# Shaping a minibinder against peptidyl-tRNA hydrolase

The target was peptidyl-tRNA hydrolase from Oppiella nova.

Target sequence: MTKNLVQYIVVRGDLKWPTGALIGNACHASVAAIVKHMSTDPETQEYVSQLDSMTKVVLKADSADILQDVCHRLDQNSVKYYLWREQPEDIITCVATTPKPRDLLKPLLSHLKLFK

Starting minibinder: SPGLSLEEQERALAAARDETMRRVTALSRQARELREQMKAGNASPEVQARYAGVMRALAPLQRQLERINDAEDEVEEEMARQQ

Predicted starting complex, target first:
């Protein structure tokens, strides 16, 4: 693996939703981030070309405001992402980055804890 | 902290995280509101200075969360070694 590519997913931990619903929402964001950028982003293309090693890191956000702060930090660093808004609740639930080197993403997100 | 059990240290770190996260959340909201004002054309020097102040206050709190994360990892590792 030439760049140690990772997709980070930040998921709301404050919603008191069933675990399966949170997992489904993370999958929505993950797929949407990939599909939206696949045709134009070489790192996304490389990531999905190696089906055995599509590494992800899942972090917890304690509020919608924290998710929006994450989006702002990603924008400031030119990292593409997808912010998932779930229906029918009409709330943001998670954000998934496009795949990037871990060394680029980790410093932007290390203030958040792993979703355990 | 000297004198605390691993479980007591874990509880203290969780409380510190909660307090720090509340402050980060409030400042993040203020930063977003100020960005929206500037995007709408209200970008006076006073608004810009307020935004800079909020961002300066956010940075050390986010670094504090990183330190709390590191400390929690160390406590968890020590607890695992004691199994």
């Amino acid at each position: 693996m030439t760049k140690n590519l990772v997709q980070y997913i930040v998921v709301r931990g404050d919603l008191k939703w069933p675990t399966g619903a949170l997992i489904g929402n993370a999958c929505h964001a993950s797929v949407a981030a990939i599909v939206k950028h696949m045709s134009t982003d070489p790192e996304t293309q490389e990531y999905v070309s190696q089906l055995d090693s599509m590494t992800k890191v899942v972090l917890k956000a304690d509020s919608a405001d924290i998710l929006q702060d994450v989006c702002h930090r990603l924008d400031q660093n030119s990292v593409k992402y997808y912010l998932w808004r779930e229906q029918p609740e009409d709330i943001i639930t998670c954000v998934a980055t496009t795949p990037k080197p871990r060394d680029l993403l980790k410093p932007l997100l290390s203030h958040l804890k792993l979703f355990k | 902290s000297p004198g605390l059990s691993l479980e007591e240290q874990e509880r203290a770190l969780a409380a510190a995280r909660d307090e720090t996260m509340r402050r980060v959340t409030a400042l993040s909201r203020q930063a977003r509101e100020l960005r929206e004002q500037m995007k709408a054309g209200n970008a006076s020097p006073e608004v810009q200075a307020r935004y800079a102040g909020v961002m300066r206050a956010l940075a050390p709190l986010q670094r504090q969360l990183e330190r709390i994360n590191d400390a929690e990892d160390e406590v968890e590792e020590e607890m695992a070694r004691q199994q």

All structures and effects on binding described here were computed, and none was tested by experiment.

## The middle of the interface

The first variant combined R23→P and S28→L in the binder's first helix with Q62→Y in its second. R23 had no lasting contact with the target, S28 rested against target D69, and Q62 hydrogen-bonded to target D69 and R73 while touching H111. The variant ranked far higher than the start and became the template, the design on which further mutations were made.

L28 spread across target D65, I66 and D69, while Y62 hydrogen-bonded to D69 and lay against R73 and H111. P23 made no stable contact, and binder R29 lost its salt bridge to target D65. The two larger side chains probably filled the interface better, although no mutation could be credited individually.

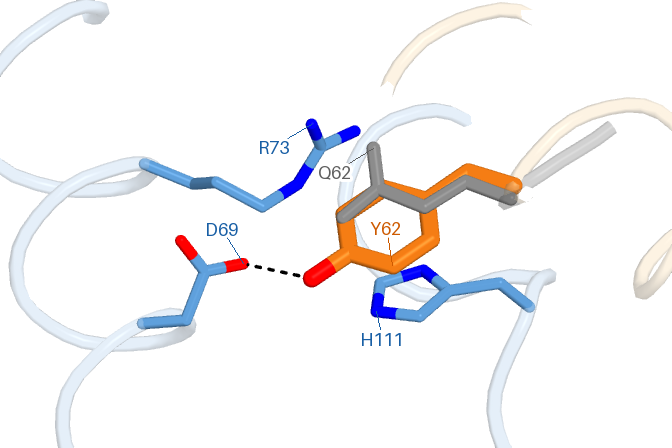
Q62→Y beside target D69, R73 and H111, with the old side chain in gray, the new one in orange and target residues in blue. In every panel, a dashed line is a polar contact in that particular model; the text goes by what most predictions agree on, which may be fewer bonds.

N69→Q lengthened a binder side chain that hydrogen-bonded to the backbone of target S110 and H111. It scored far below the template, and the model could not place the binder reliably. Glutamine carries the same amide one carbon farther out, which suggested that these bonds needed asparagine's exact reach.

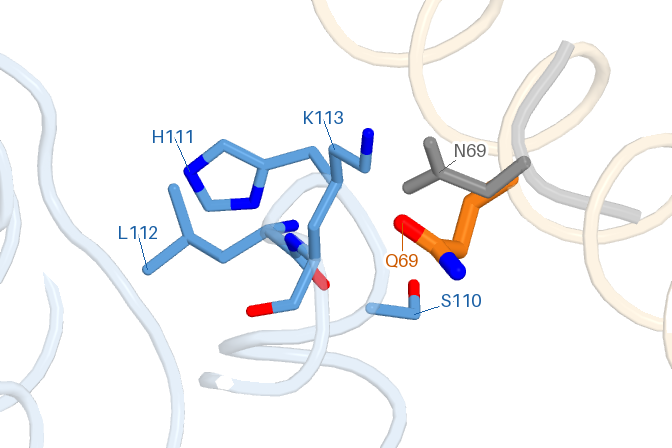
N69→Q beside target S110 through K113.

Next came R32→N, L65→H and N69→D. Binder R32 formed a salt bridge with target D65, L65 leaned on target H111, and N69 held the nearby backbone. Together, the mutations were computed to be strongly unfavorable.

N32 found hydrogen bonds to target Q68 and the D65 backbone, but H65 and Y62 lost their contacts, and the new aspartate merely touched target K113. Aspartate's side chain cannot donate hydrogen bonds as asparagine's does, which may explain part of the loss.

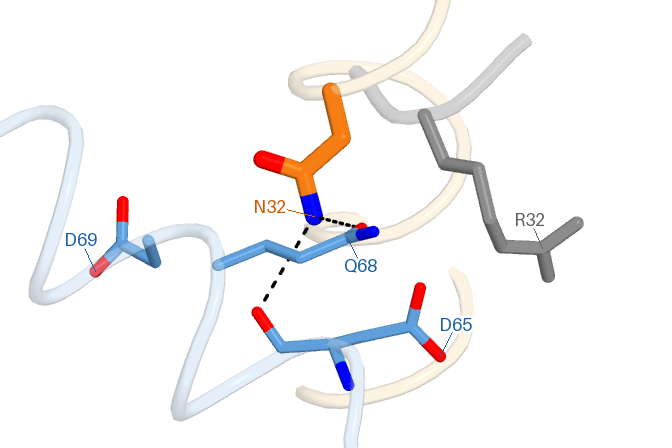
R32→N with target D65, Q68 and D69.

R35→H replaced a first-helix arginine that hydrogen-bonded to target Q68 and touched H72. The ranking hardly moved, and R35 was kept. Histidine still met H72 but lacked the bond to Q68, which therefore seemed dispensable.

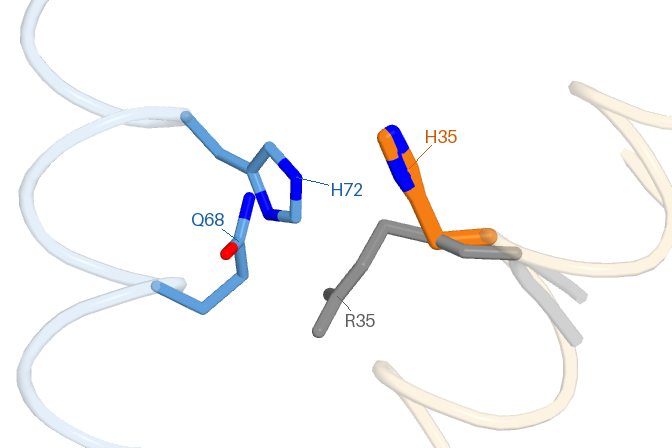
R35→H near target Q68 and H72.

L28→K put a charge where the binder's leucine covered target D65, I66 and D69. By the model, this variant was far less likely to bind, and no dependable complex emerged. Despite the neighboring aspartates, burying a charged group beside hydrophobic I66 was probably too costly.

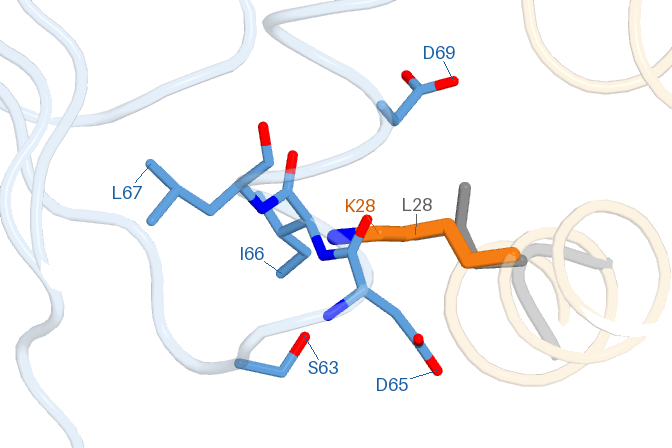
L28→K laid onto the template's pose, with target D65, I66 and D69.

## The H111 loop and its surroundings

N69→T exchanged the amide bonded to the target's S110 and H111 backbone for a short, branched alcohol. It ranked far lower than the template. Threonine only grazed the loop, and binder E72 lost its salt bridge to target K113. The hydroxyl apparently lacked the reach or geometry to stand in for the amide.

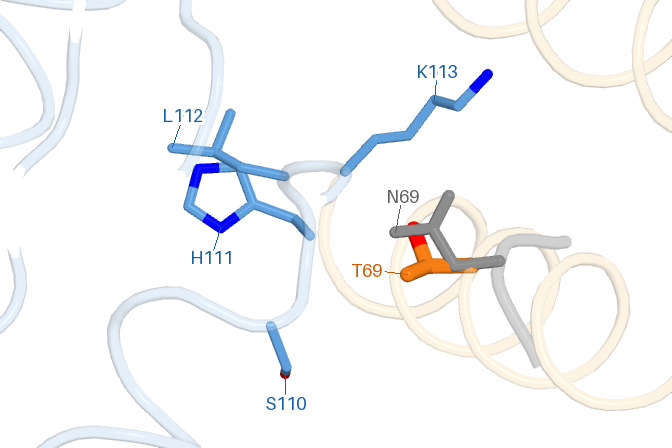
N69→T beside target S110 through K113.

M55→I, N69→L and E72→K all altered the second helix, where M55 brushed target D69, N69 held the loop backbone and E72 paired with target K113. The variant scored far below the template, with no convincing binding arrangement. Leucine's side chain cannot hydrogen-bond, and lysine could repel K113, but their effects were not separated.

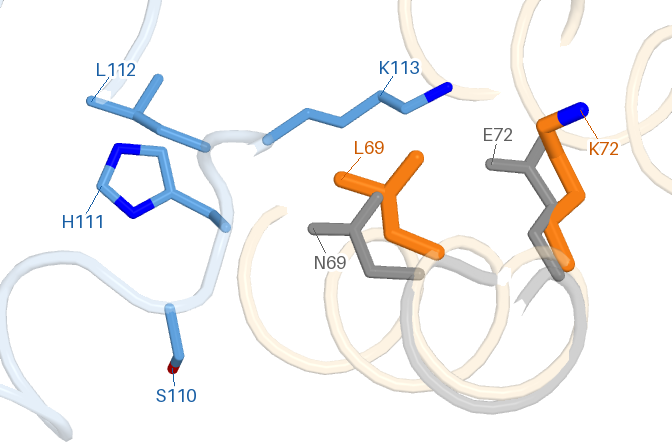
N69→L and E72→K laid onto the template's pose, with target S110 through K113.

Another variant joined L28→A, Y51→F and L58→F. Binder L28 spanned target D65, I66 and D69, whereas Y51 and L58 only skimmed target H72 and D69, respectively. The combination was computed to be highly unfavorable.

Both phenylalanines made fuller contact with those partners, but A28 reached only target D65, and binder Y62 lost its hydrogen bond. The added packing apparently could not offset those losses.

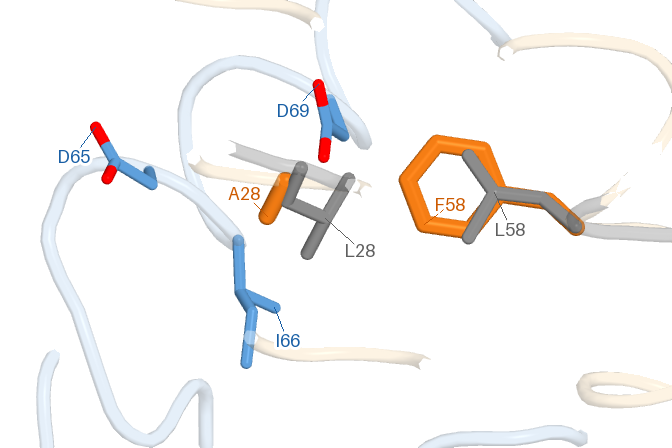
L28→A and L58→F with target D65, I66 and D69.

L65→F enlarged the binder leucine resting on target H111. This ranked far lower. Phenylalanine still touched H111, but binder E66 no longer did, and N69 lost its bond to the H111 backbone. The ring may have wedged its neighbors away from the loop.

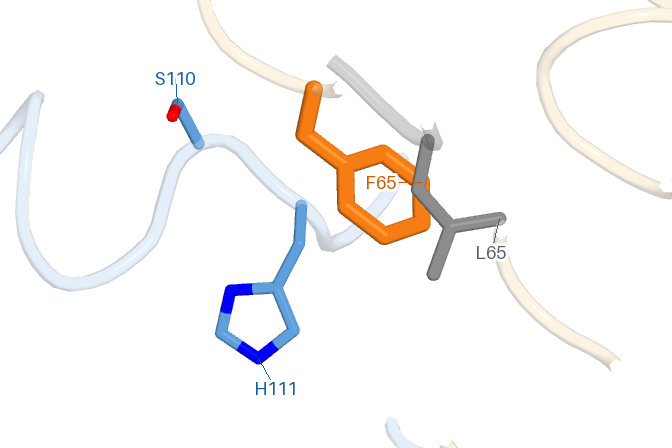
L65→F next to target S110 and H111.

## Charged and polar contacts

E76→S removed the binder glutamate that formed a salt bridge with target K116. The variant scored level with the template and was not carried forward. Serine found no lasting partner, so the bridge probably contributed little, as is common for ion pairs exposed to water.

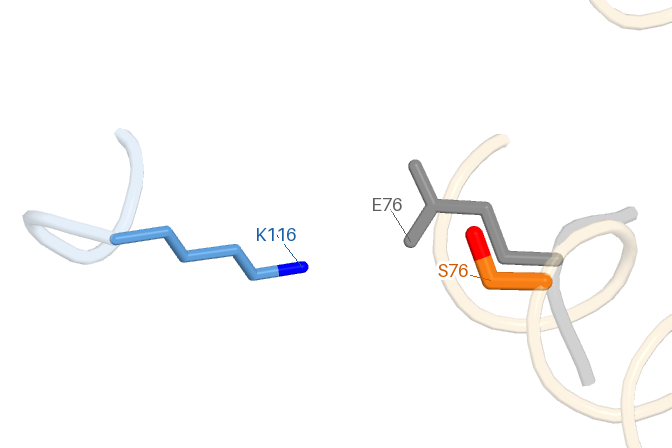
E76→S with target K116.

R32→M took the charge from a binder position that both touched and paired with target D65. The change was computed to be about neutral, and the template stood. Methionine lay along target D65, Q68 and D69, perhaps making up in packing what it lost in charge attraction.

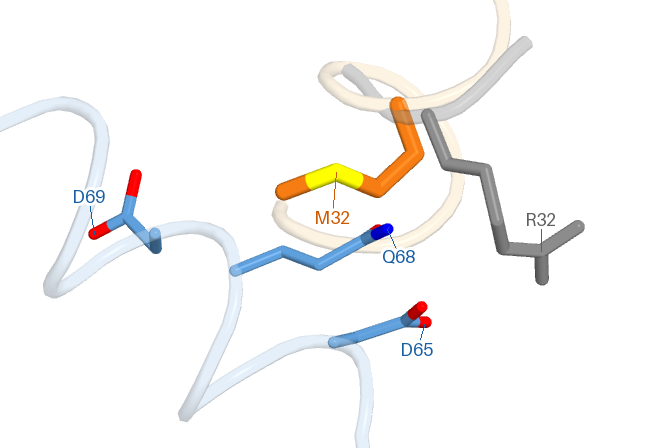
R32→M alongside target D65, Q68 and D69.

Y62→H shrank the binder ring that hydrogen-bonded to target D69 and lay against R73 and H111. It ranked about the same, so tyrosine stayed. Histidine kept both packing contacts and hydrogen-bonded to R73 instead, suggesting that either polar ring could serve.

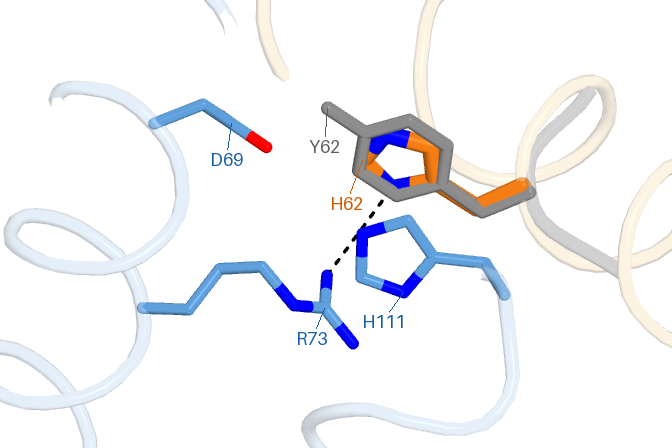
Y62→H among target D69, R73 and H111.

E66→R reversed the charge of a binder residue that hydrogen-bonded to target S110 and touched H111. It scored on a par with the template and was not adopted. Arginine kept touching both residues, without the hydrogen bond and close to the target's positive R73. Charge seemed to matter little here.

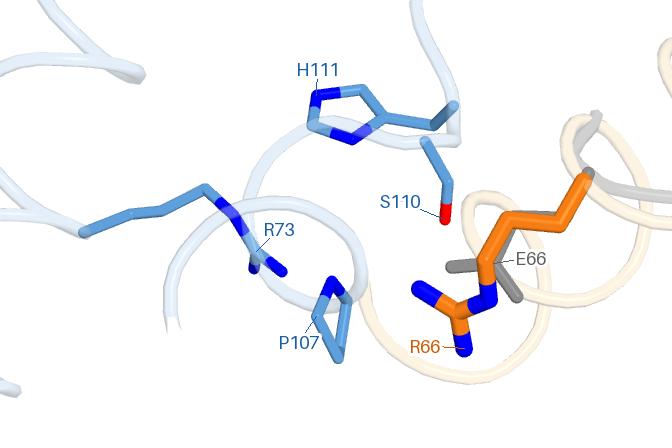
E66→R with target R73, P107, S110 and H111.

## Across the target's helix and loop

R17→Y, L28→I and L65→V came together. Binder R17 lay against the like-charged target K113, L28 covered the patch around target I66, and L65 met target H111. The variant was less likely to bind, by the model.

Both branched replacements kept their partners, and Y17 added a hydrogen bond to the H111 backbone. The contacts offered no clear explanation for the decline.

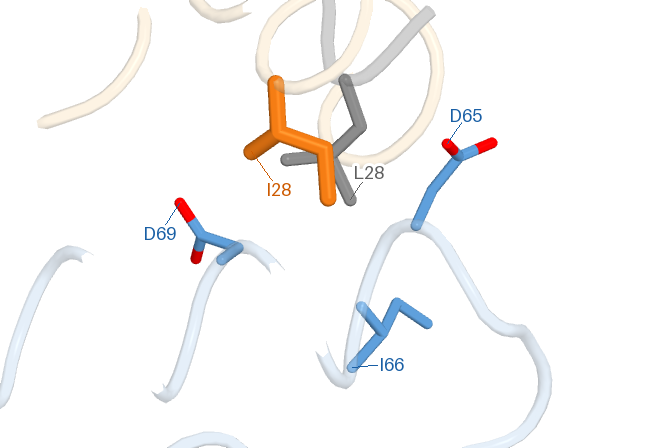
L28→I against target D65, I66 and D69.

R29→Y, L65→D and E76→R changed binder residues that, respectively, grazed target D65, rested on H111 and paired with K116. This set ranked far lower, and the binder's placement became uncertain. A charge replacing the packed leucine, or repulsion from K116, could have contributed.

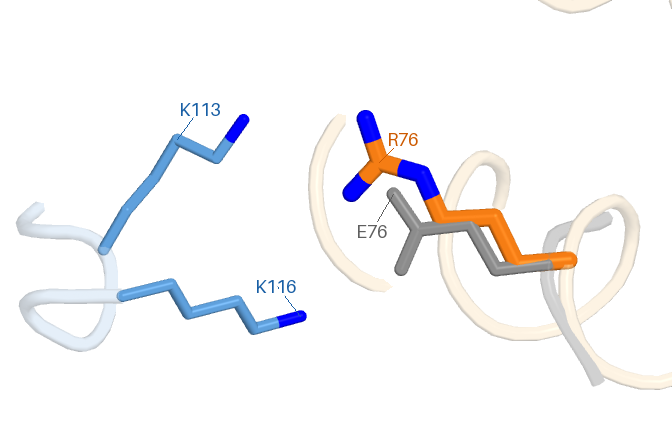
E76→R laid onto the template's pose, with target K113 and K116.

Y62→F removed just the hydroxyl through which the binder's tyrosine bonded to target D69. It scored below the template. Phenylalanine touched target D69 and H111 but lost the hydrogen bond and the contact with R73. Taken with the histidine result, this suggested that the ring worked best with a hydrogen-bonding group.

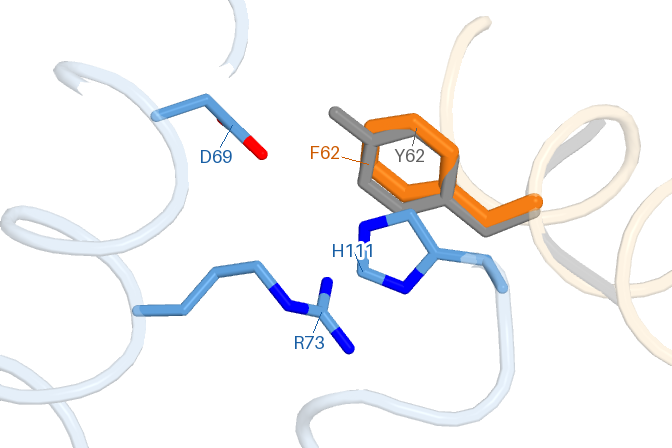
Y62→F among target D69, R73 and H111.

L28→E, R32→E and N69→Q altered the binder's packing around target I66, its salt bridge to target D65 and its bonds to the loop backbone. The variant was computed to be strongly unfavorable and gave no trustworthy complex. N69→Q had done similar damage alone, so any added repulsion between the glutamates and target D65 and D69 remained conjecture.

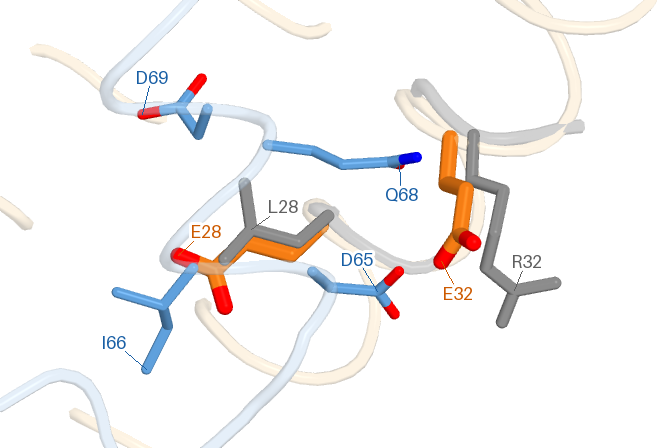
L28→E and R32→E laid onto the template's pose, with target D65, I66, Q68 and D69.

L28→Y put an aromatic ring in place of the leucine spanning target D65, I66 and D69. It ranked far lower. Tyrosine kept the latter two contacts but lost D65, and binder E66 slipped off target H111. The ring was probably the wrong size and shape for this patch.

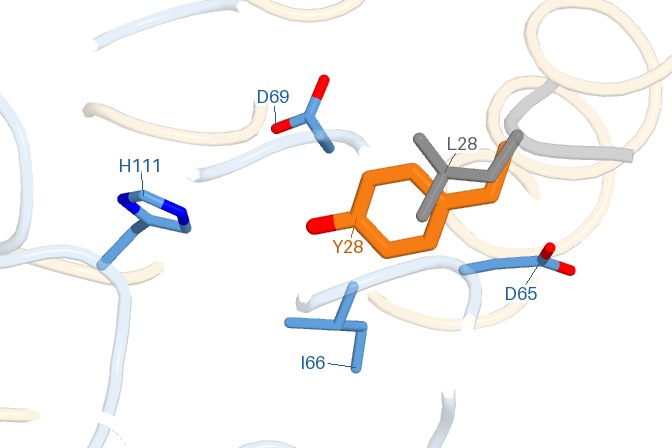
L28→Y with target D65, I66, D69 and H111.

A59→E added a negative charge at a second-helix position that had no lasting target contact. The variant scored above the template and replaced it. Glutamate formed a salt bridge with target R73, which likely outweighed the loss of binder E66's contact with target H111.

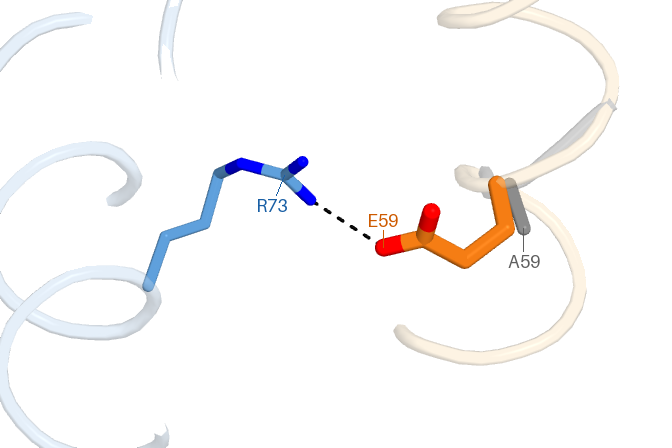
A59→E with target R73.

## The whole interface

The best design carried R23→P, S28→L, A59→E and Q62→Y. It ranked far higher than the start, and its interface was predicted with confidence.

Final sequence: SPGLSLEEQERALAAARDETMRPVTALLRQARELREQMKAGNASPEVQARYAGVMRALEPLYRQLERINDAEDEVEEEMARQQ

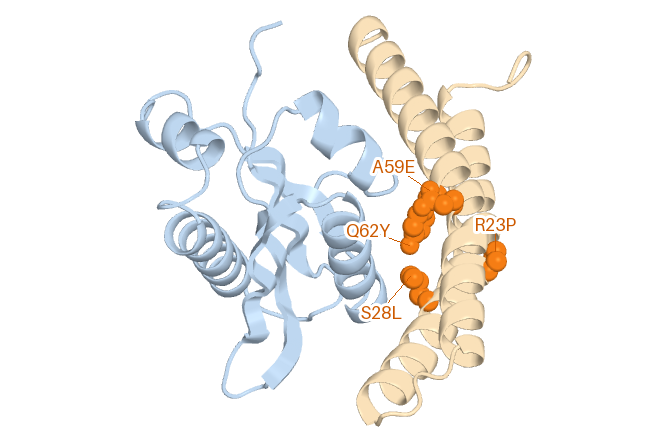
The final complex, with the target in pale blue, the binder in pale orange and side chains that differ from the start as orange spheres.

The predictions favored a binder that gripped both the target helix spanning D65 to R73 and the loop around H111. Facing the helix, they preferred leucine at binder position 28, a hydrogen-bonding ring such as tyrosine or histidine at 62, and glutamate at 59 to pair with target R73. Facing the loop, they favored asparagine at binder position 69 to bond with the backbone, alongside leucine at 65 against H111.

The changes to avoid, by the model, were lysine or tyrosine at binder position 28, phenylalanine at 62 or 65, and even close substitutes for N69. Binder positions 32, 35, 66 and 76 each tolerated the one substitution tested alone, making them the likeliest places for variation around a closely fitted center.